User: What is the target, and where does the binder sit?

Advisor: The target is a 3'-5' exonuclease from Piscirickettsiaceae, possibly one domain of it. The 67-residue minibinder sits against its N-terminal helix. All structures and outcomes here are computed, not measured.

User: Here is the target: MFARLQKWISSRRLAKMRQQLKQEHYAFLFDLEPGVFVCFDCETTGLNRNKDRIITLSAIKIVGNQILTSQSLNLAIKQQQQISSESIEIHQIRNVDVANNTNLYEDEMQAMQEFLHFIGGATLVGYYLDFDVSMVNRIIKPKIGIGLPNPQIEVSGMFYEYMRQKYKRSCVEPNIDLAFATIIEKLKIPQLGQHDAFNDALMTALVFVKLQSLQNNS

And the starting binder: MIDLDKFDLTEEQKADLRKLFKLIKKHKPIIENNDPDNPEPEELYELAMKVQKNPLQKEVLRAQLDQ

Structure prediction before any mutation:
């Protein structure tokens, strides 16, 4: 019954969103692609979903268990005011640094058009993905009438479920640390470098593929 | 019905789950048919979405429905 309820909820949600779509040329987002995933990560001016803005976005396509690094998207959005000194220190990003390796956009919606075409009907994957999706939705929803309709997978949730099943078998304390550094360490994922949106997206993709493998073998 | 008092749930969360269990039972044919042209029981959809945002409530829901 639970699985049938999940299928009904998903189907109903998509039907409602499809009716609310204002621009028909984005209908391709509803052509779901099972087994195709896009892992993405955003760098933002801060953590306030209502005030802060996307600075950069990196996305990597995953097909089955293969991370397709040659099929990646790297975009940046020009900021109308200087990034604060505190924001630069935290993100280690400046307008000059962004321009060297990434397609720079002055219009947020033009950047998101590229992202929407890149993701298509794929399943979105991320670490604290709800935040990144909310930042994208703030840009696209006023323009196309809907947020992202794509299915979403939160890797911290996958890790929690994996560890919870492991603890049930061993009768060990159920307190599970979901910090990204802990997940990376426990899964023995290579540390690729700090404060690079592409490297963060790639490490998240490695977590995803690793956890998929571990769940399929259980 | 699963004993909701055995879980670390607020009184609001327990009330939402009890209401959701009743709505699922009432609308079982609609859920199983899954036809987009069927009348939508709006309260069912909205409450199911609310409950599933909380991992503990979602797990309790799974346990109840998979008995």
């Amino acid at each position: 019954m639970f699985a049938r309820l999940q299928k009904w909820i998903s189907s109903r949600r998509l039907a409602k969103m499809r009716q609310q779509l204002k621009q028909e040329h984005y209908a391709f987002l509803f052509d779901l692609e099972p087994g195709v995933f896009v892992c993405f990560d955003c760098e933002t001016t801060g953590l306030n979903r209502n005030k802060d803005r996307i600075i950069t976005l990196s996305a990597i396509k995953i097909v089955g268990n293969q991370i397709l690094t040659s099929q990646s998207l790297n975009l940046a959005i020009k900021q109308q005011q200087q990034i604060s000194s505190e924001s630069i220190e935290i993100h280690q990003i400046r307008n000059v640094d962004v321009a060297n390796n990434t397609n720079l956009y002055e219009d947020e919606m033009q950047a998101m058009q590229e992202f929407l075409h890149f993701i298509g009907g794929a399943t979105l994957v991320g670490y604290y993905l709800d935040f990144d999706v909310s930042m994208v939705n703030r840009i696209i929803k006023p323009k196309i009438g809907i947020g992202l309709p794509n299915p979403q997978i939160e890797v911290s949730g996958m890790f929690y479920e994996y560890m919870r099943q492991k603890y049930k078998r061993s009768c060990v304390e159920p307190n599970i640390d979901l910090a990204f550094a802990t997940i990376i360490e426990k899964l023995k994922i290579p540390q690729l470098g700090q404060h690079d949106a592409f490297n963060d997206a790639l490490m998240t993709a490695l977590v995803f593929v690793k956890l998929q493998s571990l769940q399929n073998n259980s | 019905m699963i004993d909701l008092d055995k879980f670390d749930l607020t009184e609001e969360q327990k009330a939402d789950l009890r209401k959701l269990f009743k709505l699922i039972k009432k609308h079982k044919p609609i859920i199983e048919n899954n036809d987009p042209d069927n009348p939508e029981p709006e309260e069912l959809y909205e409450l199911a979405m609310k409950v599933q945002k909380n991992p503990l409530q979602k797990e309790v829901l799974r346990a109840q429905l998979d008995q």

Binder Glu32 forms a salt bridge with target Arg4, while binder Leu61 and Arg62 touch target Phe2. True or false: Glu32Arg/Leu61Tyr/Arg62Met would cost some binding.

Advisor: True, predicted binding falls sharply, so the start remains the current lead. No reliable bound arrangement emerges, though repulsion between the new arginine and target Arg4 may contribute.

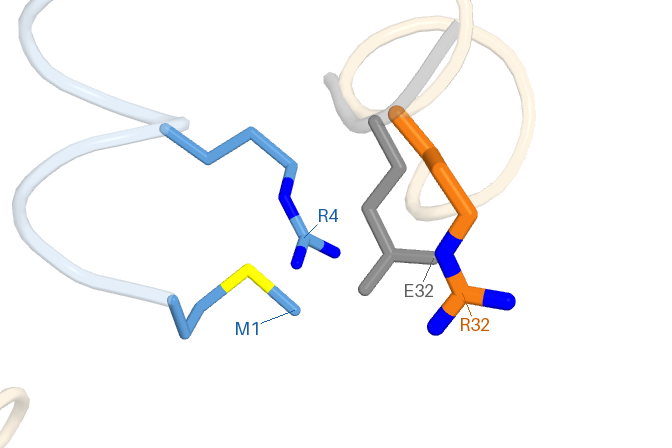
Glu32Arg is shown near target Met1 and Arg4, with the old side chain gray, the new one orange and target residues blue. Dashes in these pictures mark polar contacts in a single prediction; only those that persist from model to model count as bonds in the text.

User: Binder Ile30, Ala48 and Lys58 touch target Trp8, Ile9 and Phe2, respectively. How would Ile30Met/Ala48Leu/Lys58Trp change engagement?

Advisor: Predicted engagement is about the same, and the current lead stays. Each replacement keeps its partner, and Leu48 adds target Leu5 and Trp8. Losses elsewhere, including binder Ile24 against target Leu5, may offset that.

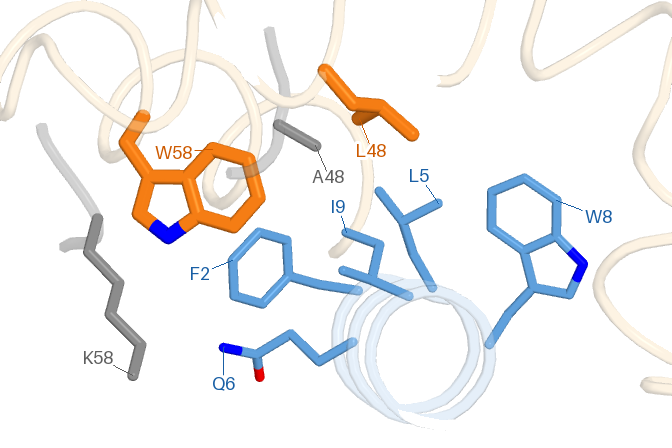
Ala48Leu and Lys58Trp are shown with target Phe2, Leu5, Trp8 and Ile9.

User: Binder Pro41 touches target Trp8, binder Gln52 hydrogen-bonds to target Gln6, and binder Ala63 has no steady partner. Rate Pro41Ala/Gln52Met/Ala63Ile: helps, hurts, or neutral?

Advisor: It helps in the prediction, and becomes the current lead. Ala41 still touches target Trp8, Ile63 remains unpartnered, and Met52 lies against target Phe2, Leu5 and Ile9. Covering that hydrophobic patch plausibly outweighs the hydrogen bond, although no substitution is tested alone.

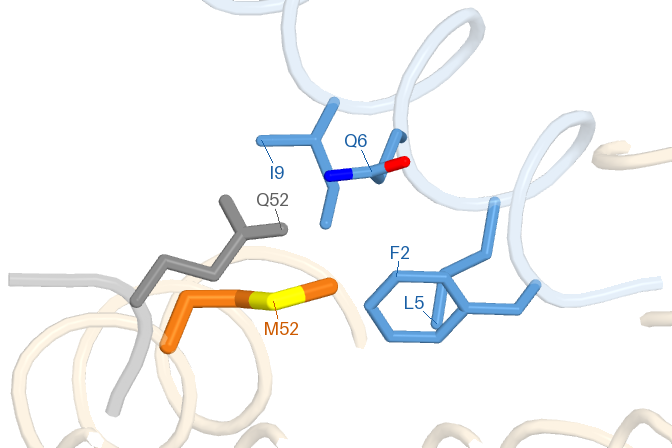
Gln52Met is shown with target Phe2, Leu5, Gln6 and Ile9.

User: Binder Lys25, Leu56 and Glu59 have no steady target contacts in this lead. Does Lys25Glu/Leu56Ile/Glu59Ala leave affinity intact?

Advisor: No, predicted affinity drops, and the lead is unchanged. The replacements find no partners either, so contacts do not explain it.

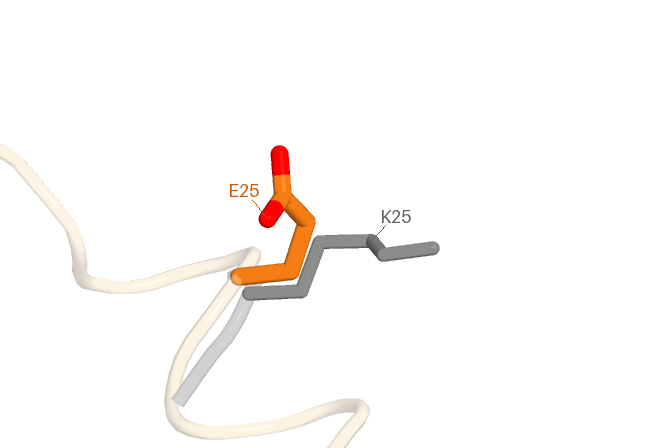
Lys25Glu is shown with no target residue close enough to draw.

User: Binder Glu32 touches target Met1 and pairs with Arg4. Binder Asp35 has a backbone hydrogen bond with target Trp8, and binder Glu42 pairs with target Arg12 and Lys16. Will the target be bound less tightly after Glu32Asp/Asp35Glu/Glu42Thr?

Advisor: Yes, less tightly by prediction, so these are dropped. Asp32 keeps only the salt bridge, and Glu35 keeps the backbone bond. Thr42 offers target Arg12 just a hydrogen bond, so lost charge pairing may be responsible.

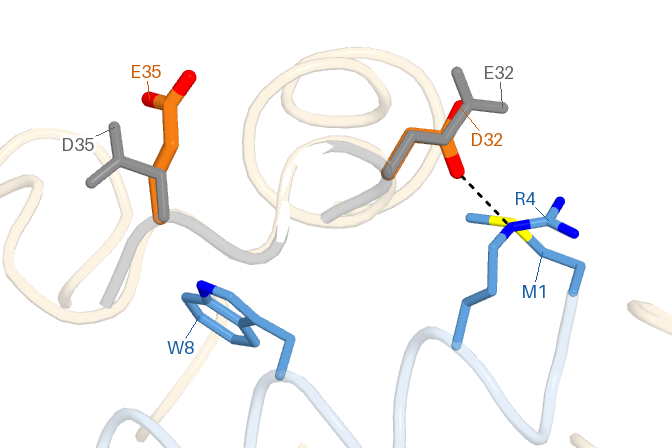
Glu32Asp and Asp35Glu are shown with target Met1, Arg4 and Trp8.

User: Binder Leu44 touches target Trp8, while binder Lys58 and Leu61 touch target Phe2. What is your best estimate: does Leu44Tyr/Lys58Ile/Leu61Ala strengthen, weaken or preserve binding?

Advisor: It greatly weakens predicted binding, and the lead stands. Tyr44 reaches target Leu5 and Trp8, but binder Ile31 loses that tryptophan. Ile58 only grazes target Phe2, and Ala61, though still in contact, probably covers less of its ring.

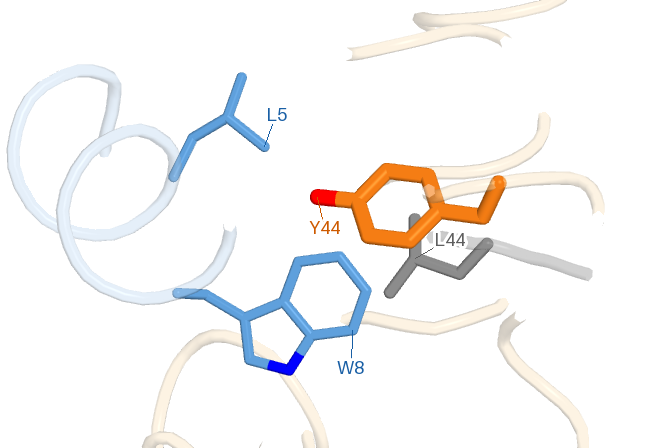
Leu44Tyr is shown with target Leu5 and Trp8.

User: Binder Ile31, Leu44 and Tyr45 all touch target Trp8. Ile31 also meets target Arg4 and Leu5, and Tyr45 spans target Ile9, Arg12, Arg13 and Lys16. True or false: Ile31Leu/Leu44Lys/Tyr45His would cost binding.

Advisor: True, much predicted binding is lost, so none is kept. The binder shifts, Leu31 loses steady contact, and His45 misses target Lys16 despite a new hydrogen bond to the target's Ile9 backbone. Lys44 still meets target Trp8, but its charge may suit that hydrophobic spot poorly.

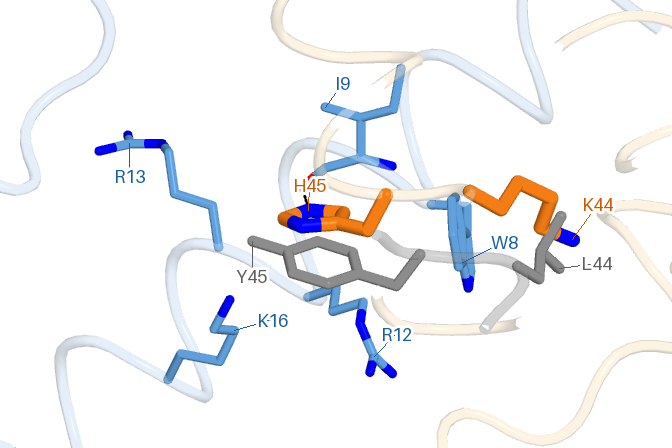
Tyr45His and Leu44Lys are shown with target Trp8, Ile9, Arg12, Arg13 and Lys16.

User: Binder Ile24 grazes target Leu5, binder Asp37 grazes target Arg12 and Ala15, and binder Glu42 bridges target Arg12 and Lys16. How would Ile24Ser/Asp37Tyr/Glu42Met change engagement?

Advisor: It weakens modelled engagement, leaving the lead in place. Ser24 makes only glancing contact, and Tyr37 rests on target Ala15. Uncharged Met42 gives up the salt bridges, again suggesting that this basic patch favors an acid.

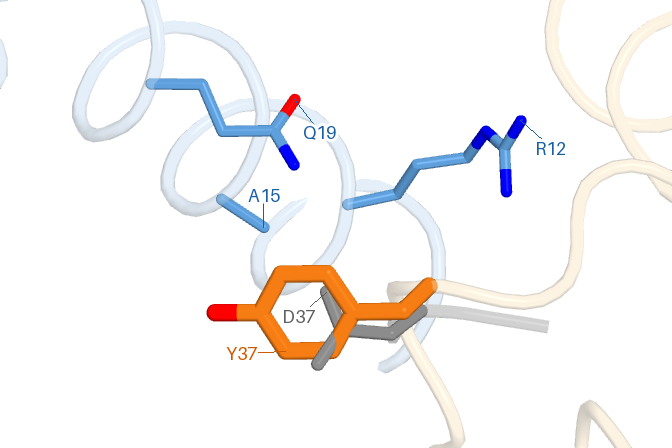
Asp37Tyr is shown with target Arg12, Ala15 and Gln19.

User: Binder Leu44 meets target Trp8, binder Tyr45 stretches from there to target Lys16, and binder Leu61 meets target Phe2. Rate Leu44His/Tyr45Met/Leu61Ala: helps, hurts, or neutral?

Advisor: It hurts badly in the prediction and is set aside. His44 and Ala61 keep their partners, but Met45 misses target Arg13 and Lys16. Smaller or more polar side chains probably cover the helix less well.

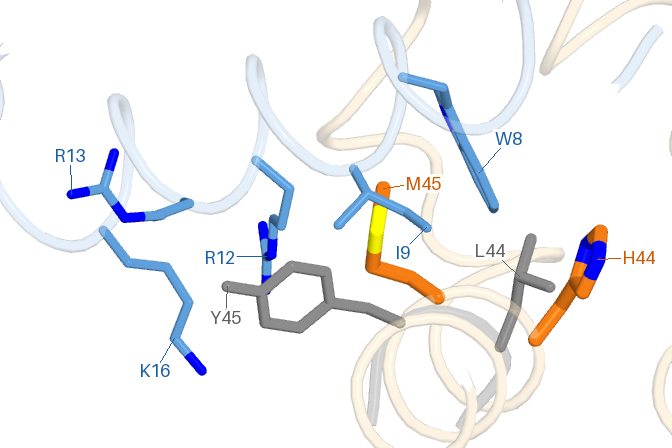
Tyr45Met and Leu44His are shown with target Trp8, Ile9, Arg12, Arg13 and Lys16.

User: Binder Tyr45 has that long reach, binder Met52 covers target Phe2, Leu5 and Ile9, and binder Arg62 touches target Phe2. Does Tyr45Ile/Met52Asn/Arg62Gln leave affinity intact?

Advisor: No, computed affinity drops steeply, and the lead holds. Gln62 retains target Phe2, but Ile45 misses target Arg13 and Lys16, and Asn52 only hydrogen-bonds to target Gln6. Reduced packing is the likely cost.

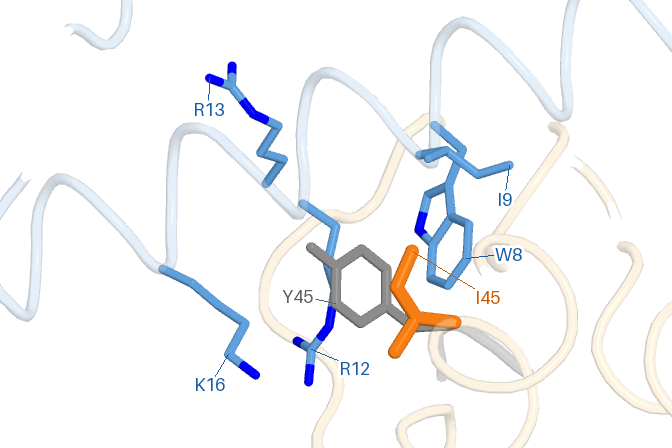
Tyr45Ile is shown with target Trp8, Ile9, Arg12, Arg13 and Lys16.

User: Binder Asn34 touches target Lys7 and hydrogen-bonds to target Ser11, while binder Leu61 and Arg62 meet target Phe2. Will the target be bound less tightly after Asn34Glu/Leu61Tyr/Arg62Glu?

Advisor: Yes, far less tightly as modelled, so nothing carries forward. Glu34 pairs with target Lys7, Glu62 keeps target Phe2, and Tyr61 adds target Leu5 and Gln6. However, binder Met52 loses target Phe2 and Leu5, suggesting that the tyrosine crowds it out.

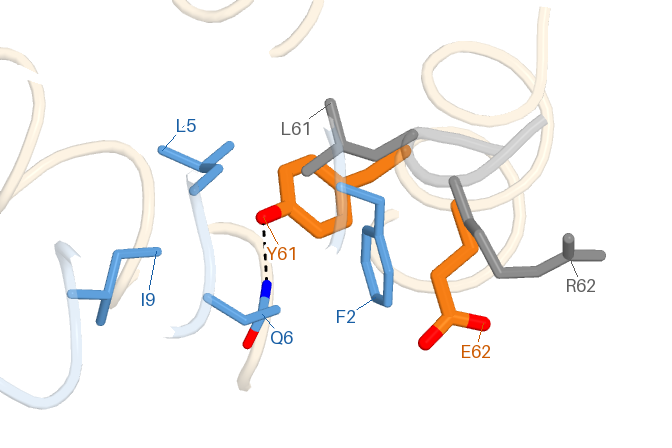
Leu61Tyr and Arg62Glu are shown with target Phe2, Leu5, Gln6 and Ile9.

User: Binder Met52, Arg62 and Leu65 all touch target Phe2, and Leu65 also meets target Met1. By your estimate, does Met52Lys/Arg62Asp/Leu65Lys strengthen, weaken or preserve binding?

Advisor: It weakens predicted binding, and the lead stays. Lys52 only hydrogen-bonds to target Gln6, Asp62 has no steady partner, and Lys65 loses target Met1. These charged replacements seem poorly matched to the helix's oily tip.

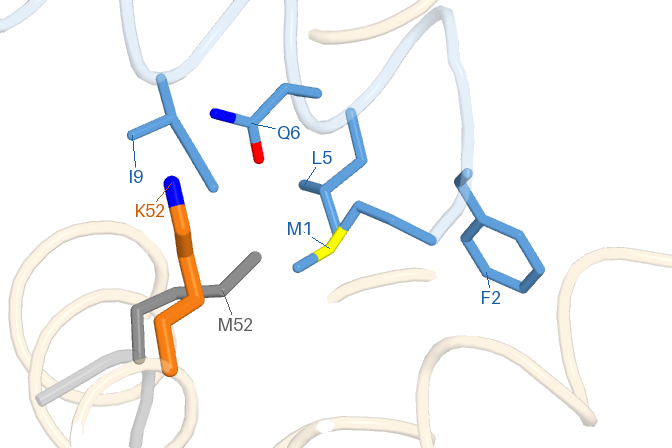
Met52Lys is shown with target Met1, Phe2, Leu5, Gln6 and Ile9.

User: Binder Ile31 meets target Arg4, Leu5 and Trp8, binder Tyr45 lies along the target helix, and binder Lys58 meets target Phe2. True or false: Ile31Trp/Tyr45Gly/Lys58Phe would cost binding.

Advisor: True, the predicted loss is large, so these are discarded. Trp31 adds target Met1 and Phe58 keeps its partner, but Gly45 merely brushes target Trp8, Ile9 and Arg12. Removing the ring probably leaves a gap.

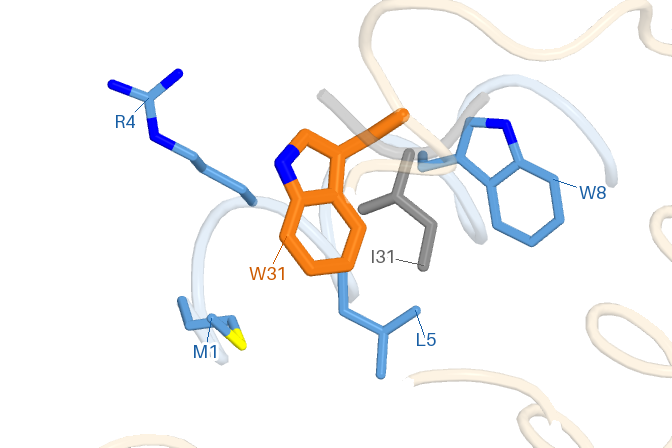
Ile31Trp is shown with target Met1, Arg4, Leu5 and Trp8.

User: Binder Pro36 touches target Ser11 and has a backbone hydrogen bond with target Arg12, while binder Leu56 and Glu59 lack steady partners. How would Pro36Ile/Leu56Ile/Glu59Ala change engagement?

Advisor: It strengthens predicted engagement and becomes the current lead. Ile36 adds packing against target Arg12, Ile56 and Ala59 meet target Tyr160, and binder Lys53 pairs with target Asp130. The broader interface may explain the gain. Leu56Ile/Glu59Ala fares worse in the trial with Lys25Glu, so the accompanying substitution evidently matters.

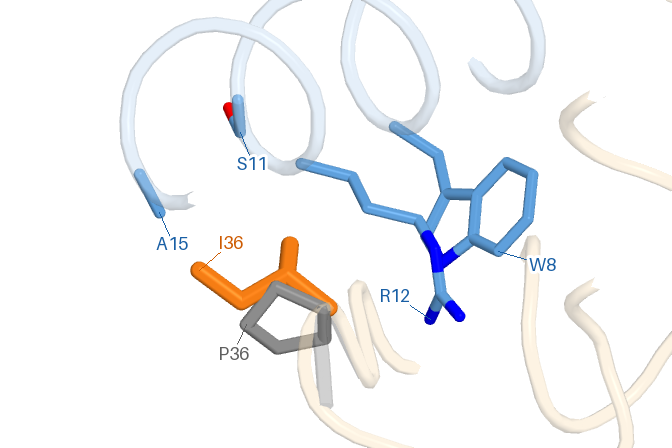
Pro36Ile is shown with target Trp8, Ser11, Arg12 and Ala15, the old binder overlaid on the new pose.

User: Binder Lys28 touches target Met1, binder Ile36 meets target Ser11 and Arg12, and binder Asn38 has a backbone hydrogen bond with that arginine. Rate Lys28Trp/Ile36Tyr/Asn38Tyr: helps, hurts, or neutral?

Advisor: It hurts in the prediction and is not kept. Trp28 adds target Arg4, Tyr36 adds target Ala15, and the backbone bonds persist, so the contacts offer no clear reason.

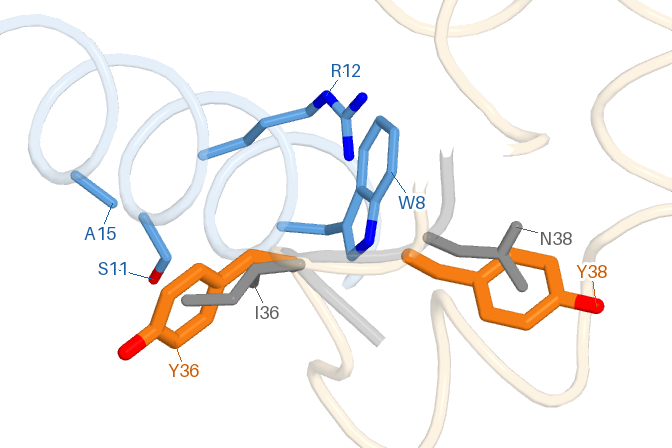
Ile36Tyr and Asn38Tyr are shown with target Trp8, Ser11, Arg12 and Ala15.

User: Which design is best overall?

Advisor: The one carrying Pro36Ile/Pro41Ala/Gln52Met/Leu56Ile/Glu59Ala/Ala63Ile, predicted to be far better than the start, with a confidently modelled interface: MIDLDKFDLTEEQKADLRKLFKLIKKHKPIIENNDIDNPEAEELYELAMKVMKNPIQKAVLRIQLDQ

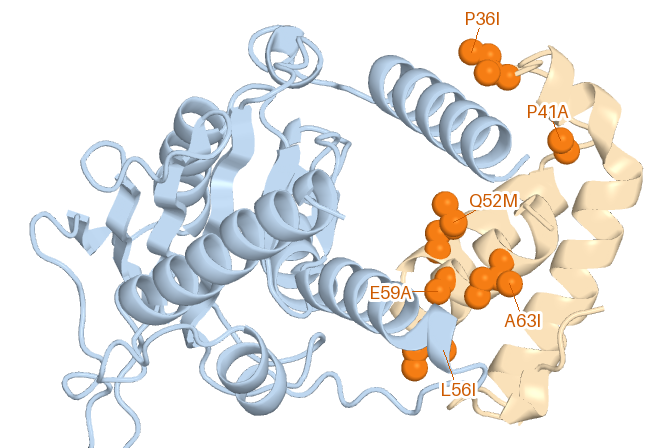
The final complex shows the target in pale blue and the binder in pale orange, with side chains that differ from the start as orange spheres.

User: What does this target want from a binder?

Advisor: The predictions favor hydrophobic cover for target Met1, Phe2, Leu5, Trp8 and Ile9, supplied by binder Ile31, Leu44, Met52, Leu61 and Leu65, with Tyr45 reaching along the helix. They favor acids at binder positions 32 and 42, facing target Arg4, Arg12 and Lys16. The best design also sets binder Ile36 against target Arg12, and nonpolar binder Ile56 and Ala59 against target Tyr160.

Since substitutions come in groups, individual roles are inferred. Still, every trial replacing binder Leu44, Tyr45 or Leu61 fares far worse. The predictions also argue against neutralizing binder Glu42, putting a polar side chain at binder position 52, or assuming that extra aromatic contacts will help.